Designing a minibinder against an HD/PDEase domain-containing protein

The target is an HD/PDEase domain-containing protein from Candidatus Terrybacteria.

Target sequence: MFAYRLAKYGHREQQRDGGERYFEHPWRVAAFLVEELGVSDCDVIIAAFLHDLLEDSFLLTIEDVRRVFGPRVSGFVRILTKEDGEGAGYFTRIACAENEVRLIKISDRRDNLRTMGVWPADRQRRYIEETRTFVIPIAEQTTPPLAGELEELCRRTEDRLAQGPRKRRRRRR

Starting binder: MMEERLLEKLDELAENAEEIIEELSTEDAEILLNFIYVIFSFFGPYNEEPKEKVEEVKSIFLSLYRKKKEEDEFEEE

All structures and binding effects here are model predictions, and experiments might show otherwise.

1. With R5S and I39K, predicted association is strongly disfavored relative to the starting binder, which remains the current lead. R5S removes a positive charge near target Arg72, while I39K puts one where isoleucine nestled among target Ile46, Phe49, Leu50 and Leu53. Burying a charge is the likelier problem, but the mutant cannot be placed reliably on the target.

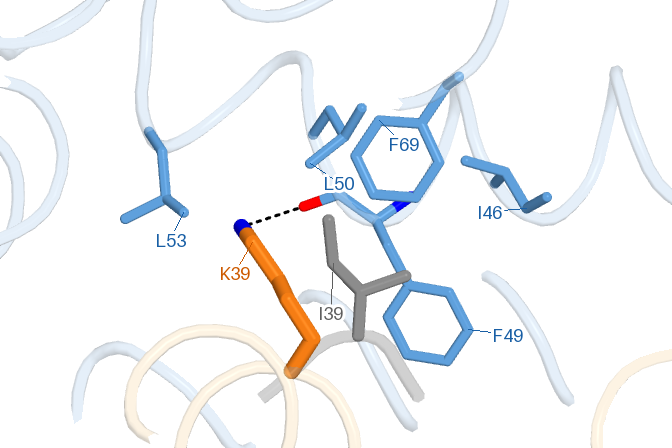
I39K near target Ile46, Phe49, Leu50 and Leu53, with the old side chain gray, the new one orange and target residues blue. Throughout, dashed lines are the polar contacts of just the one model drawn; a bond that most other predictions lack is treated as absent in the text.

2. The mutations are E23Q and L62W. Predicted outcome: essentially unchanged affinity. Binder residue 23 trades its salt bridge with target Arg67 for a hydrogen bond and packing, and the new tryptophan in helix 3 reaches target Phe2. These effects may be small or may cancel. Neither mutation is kept.

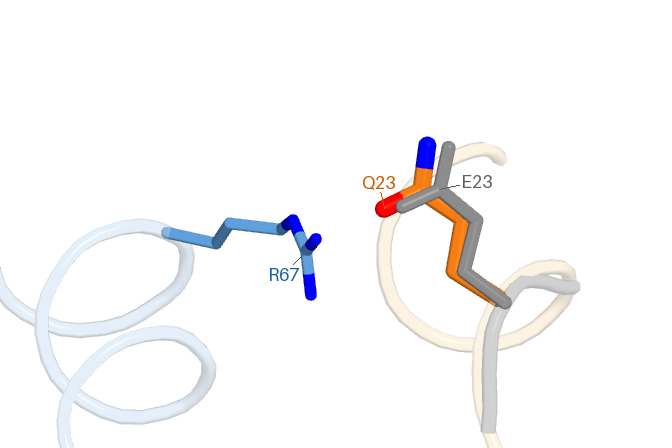
E23Q beside target Arg67.

3. L24F and D28Q make predicted binding stronger. Both original side chains only grazed the target. Now the binder's loop residue Phe24 lies against target Asp64, Arg67 and Val68, while its Gln28 meets target Leu59 and Leu60 and hydrogen-bonds to the Leu59 backbone. Both plausibly fill unused space, and the pair is carried forward.

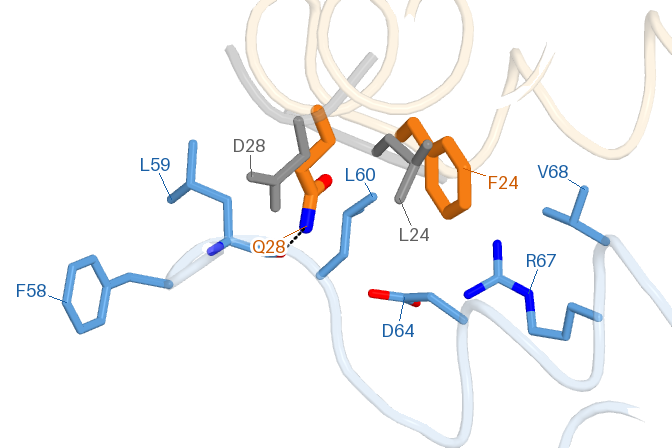
D28Q and L24F with target Leu59, Leu60, Asp64, Arg67 and Val68.

4. Here is what R5Q, P45S and S59A do: they raise computed affinity. Binder Gln5 hydrogen-bonds to target Asp41 and the Cys42 backbone, where arginine made little contact. Binder Ser45 only brushes target Trp27, though replacing proline could ease helix 2, and binder Ala59 has no steady target contact. The credit cannot be divided, and all three join the current lead.

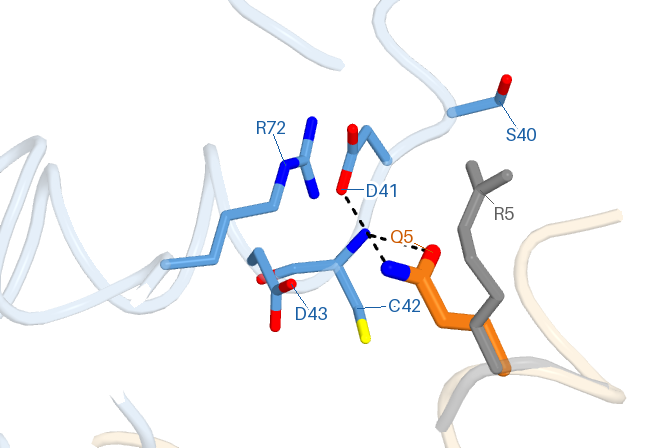
R5Q near target Ser40, Asp41, Cys42 and Arg72.

5. I20Q and K69E are expected to give a looser binder than the current lead. Binder residue 20 leaves target Val68 to hydrogen-bond with Arg67, and binder Glu69 turns a like-charge encounter with target Arg5 into a salt bridge. Losses elsewhere may outweigh these gains: binder Gln5 gives up its hydrogen bonds, and binder Phe35 loses target Leu54. Both mutations are dropped.

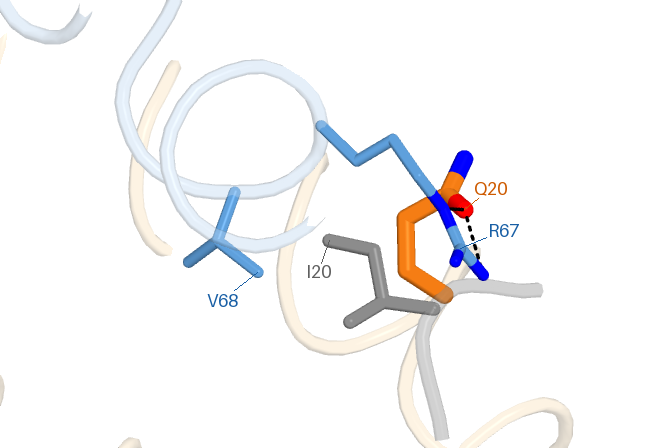
I20Q beside target Arg67 and Val68.

6. Carrying Q28Y and V38M, the binder forms a weaker modelled interaction than the current lead. The tyrosine still touches target Leu59 but loses the backbone hydrogen bond and Leu60. The methionine keeps target Phe23 but loses Phe49. Larger side chains apparently fit less well here, and neither is retained.

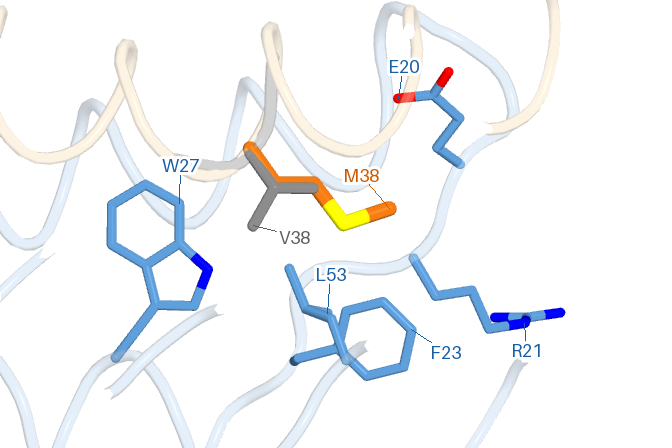
V38M near target Phe23, Trp27 and Leu53, with the old binder overlaid on the new pose.

7. With I20Q and L32M, predicted association is about on par with the current lead, which stands. This time binder Gln20 keeps target Val68 and bonds to the Arg67 backbone. Binder Met32 preserves hydrophobic contact with target Val68 and Phe69 and adds Leu60. I20Q alone therefore need not explain step 5.

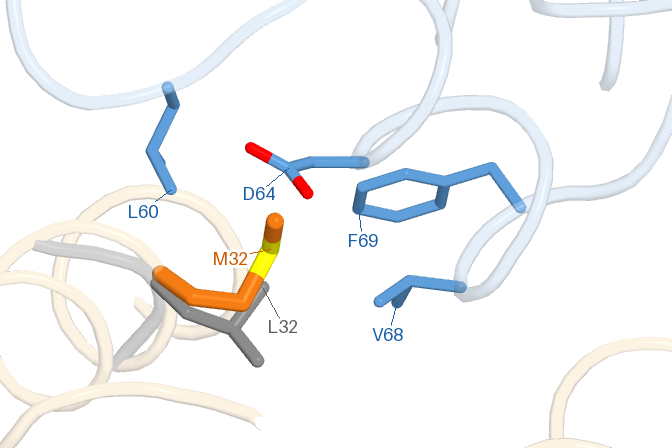
L32M among target Leu60, Asp64, Val68 and Phe69.

8. The mutations are E23Y, F24H and L32G. Predicted outcome: loss of affinity. The tyrosine forfeits the salt bridge to target Arg67, and the histidine exchanges broad packing for a hydrogen bond to target Asp64. Glycine, lacking a side chain, leaves target Val68 and Phe69 and may also loosen the binder's helix 2. Any could contribute, and none is kept.

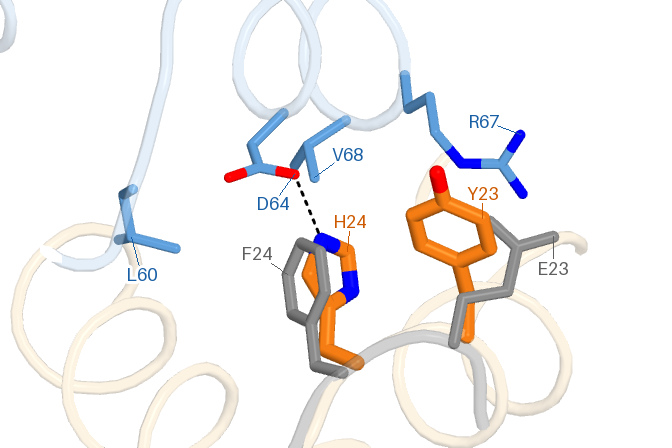
F24H and E23Y with target Leu60, Asp64, Arg67 and Val68.

9. I31L and F42E make computed binding much weaker. Binder residue 31 keeps target Leu59 and Leu60. Binder Phe42, however, occupied a pocket of target Trp27, Ala30, Ala31, Val34, Ile45 and Phe49, and glutamate retains only Trp27. A carboxylate is poorly suited to this nonpolar site, which probably explains the drop. The pair is discarded.

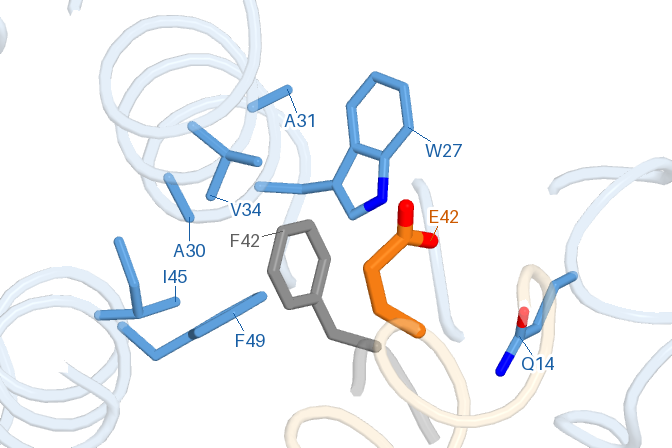
F42E with target Trp27, Ala30, Ala31, Val34, Ile45 and Phe49.

10. Here is what L13F and F24W do: they lower predicted affinity. Binder Phe13 adds target Phe69, but binder Trp24 loses target Leu60 and Asp64, holding only Val68. Binder Phe35 also slips from target Leu54 and Leu60, suggesting that the extra bulk shifts the interface. The current lead stands.

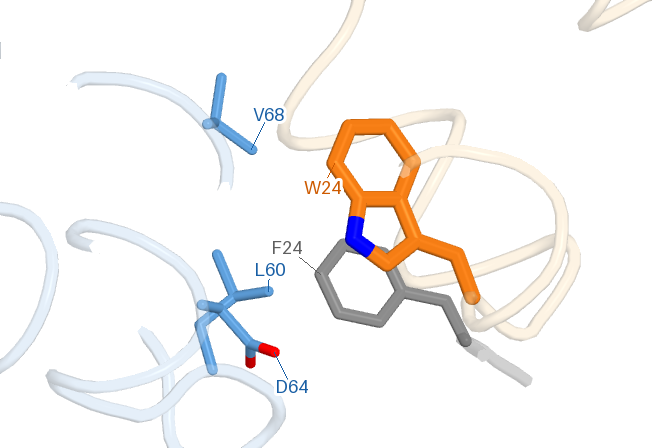
F24W beside target Leu60, Asp64 and Val68.

11. L6V and F35W are expected to give a tighter binder than the current lead. Binder residue 6 only skims target Cys42 either way. Binder Trp35 keeps phenylalanine's contacts with target Leu50, Leu53, Leu54 and Leu60 and extends to Ser57. Fuller coverage of this leucine patch is a plausible cause, although F35W is not tested alone. Both are carried forward.

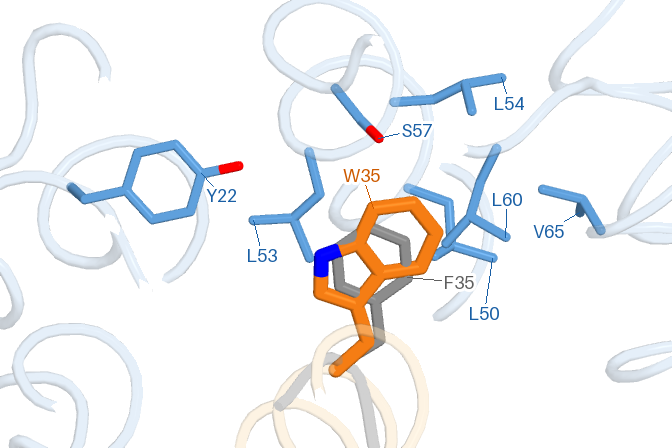
F35W among target Leu50, Leu53, Leu54, Ser57 and Leu60.

12. Carrying L32I, N34D and K58H, the binder forms a modelled interaction that roughly matches the current lead's. Isoleucine, like leucine, rests on target Leu60 and Val68. Binder residue 34 switches from target Leu6 to Tyr9, and binder residue 58 loses only a glancing contact with target Leu6. None is adopted.

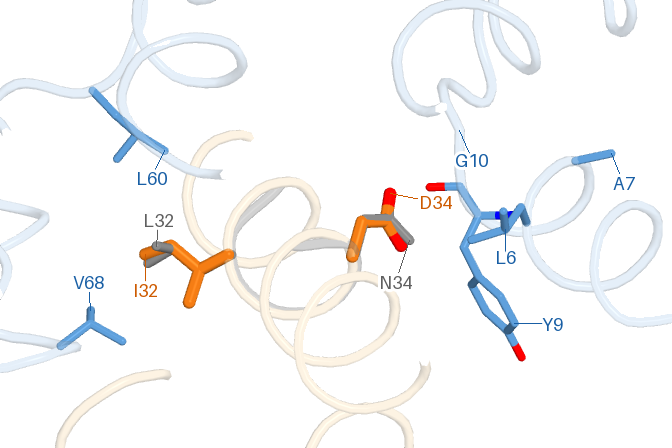
N34D and L32I with target Leu6, Tyr9, Leu60 and Val68.

13. With K9M, F24Y and E30D, predicted association is strongly disfavored relative to the current lead. Methionine loses lysine's salt bridge to target Asp43. Tyrosine hydrogen-bonds to target Asp64 but abandons Leu60, Arg67 and Val68, and binder Asp30 loses a faint contact with target Tyr9. The missing salt bridge and ring packing are the likelier costs. All three mutations are dropped.

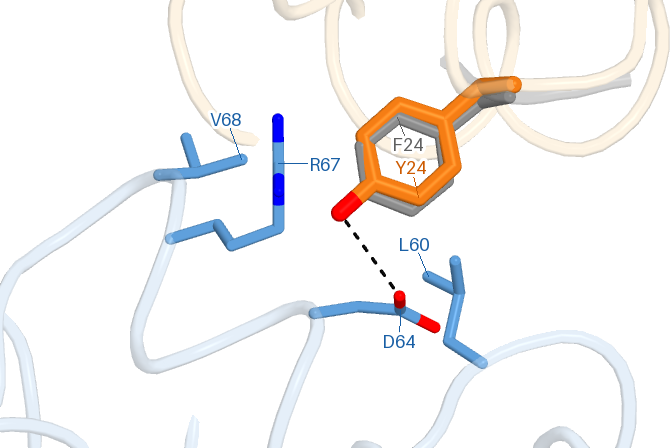
F24Y beside target Leu60, Asp64, Arg67 and Val68.

14. The mutations are N34F, I39R and Y46F. Predicted outcome: a large loss of affinity. Binder Phe34 adds target Tyr9, while binder Phe46 keeps its packing but cannot hydrogen-bond to target Glu35. Binder Arg39 leaves target Ile46, Leu50 and Phe69, touching only Pro26 and Phe49. As in step 1, a charge in this hydrophobic site is the main suspect. None is kept.

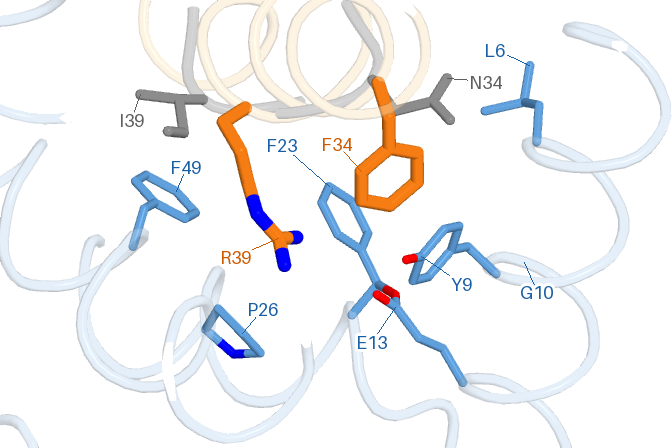
I39R and N34F with target Leu6, Tyr9, Pro26 and Phe49.

15. K9Y and Y37F make computed binding weaker. Binder Tyr9 hydrogen-bonds to target Asp43 and the Phe69 backbone, but the salt bridge is gone, and binder Phe37 loses target Leu6. Together with step 13, this suggests that neutral contacts do not replace lysine's charge pairing. The current lead stands.

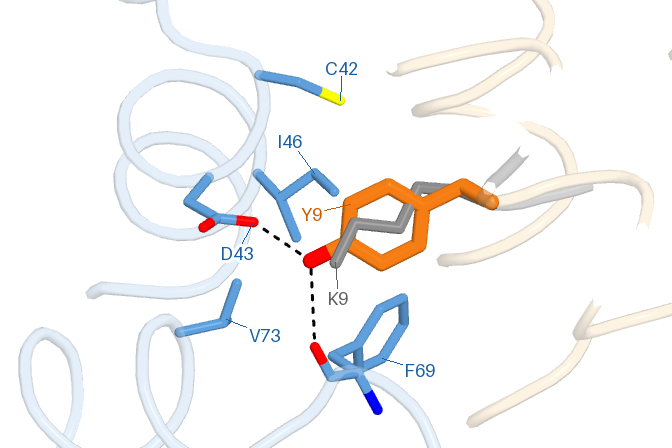
K9Y near target Cys42, Asp43, Ile46 and Phe69.

16. Here is what M2K and E27I do: they lower predicted affinity. Binder Lys2 gains a main-chain hydrogen bond with target Ser40 but loses methionine's packing against Asp41 and Cys42. Binder Ile27 adds target Tyr9, while binder Gln28 loses packing against target Leu59. These mixed changes do not clearly explain the result, and neither mutation is kept.

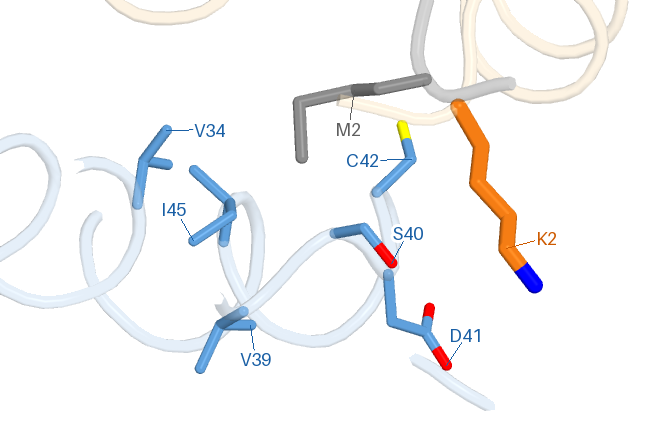
M2K near target Ser40, Asp41 and Cys42.

The best design overall comes from step 11. It carries R5Q, L6V, L24F, D28Q, F35W, P45S and S59A, has a confidently modelled interface, and is predicted to bind far better than the starting binder.

Final binder: MMEEQVLEKLDELAENAEEIIEEFSTEQAEILLNWIYVIFSFFGSYNEEPKEKVEEVKAIFLSLYRKKKEEDEFEEE

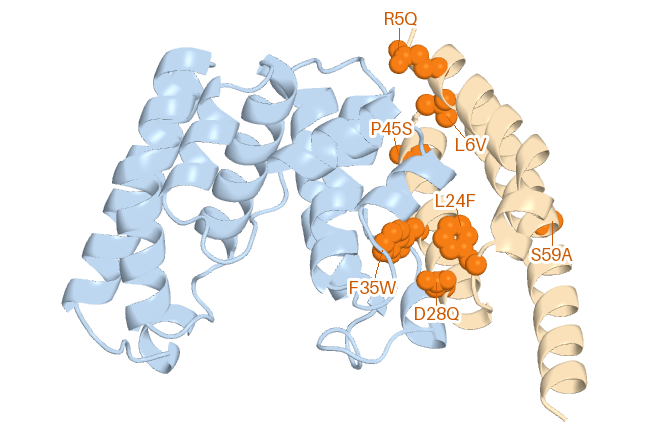
The final complex, with the target pale blue, the binder pale orange and side chains that differ from the start as orange spheres.

Against this target, the predictions favor a hydrophobic face on binder helix 2: Trp35 on the leucine patch, Ile39 against target Ile46, Phe49 and Leu50, and Phe42 in the pocket by target Trp27. Binder Val38, Phe40 and Phe43 flank this core, and binder position 32 accepts leucine, isoleucine or methionine. In the binder's loop, designs with Phe24 fare better than those with leucine, histidine, tyrosine or tryptophan.

Around the core, the predictions favor matched polar groups: binder Lys9 paired with target Asp43, binder Gln5 and Gln28 bonding to the target backbone, and possibly binder Tyr46 bonding to target Glu35. They argue against charges at binder positions 39 and 42, glycine at 32, and trading broad packing for a hydrogen bond. Because every step combines mutations, each preference remains an inference.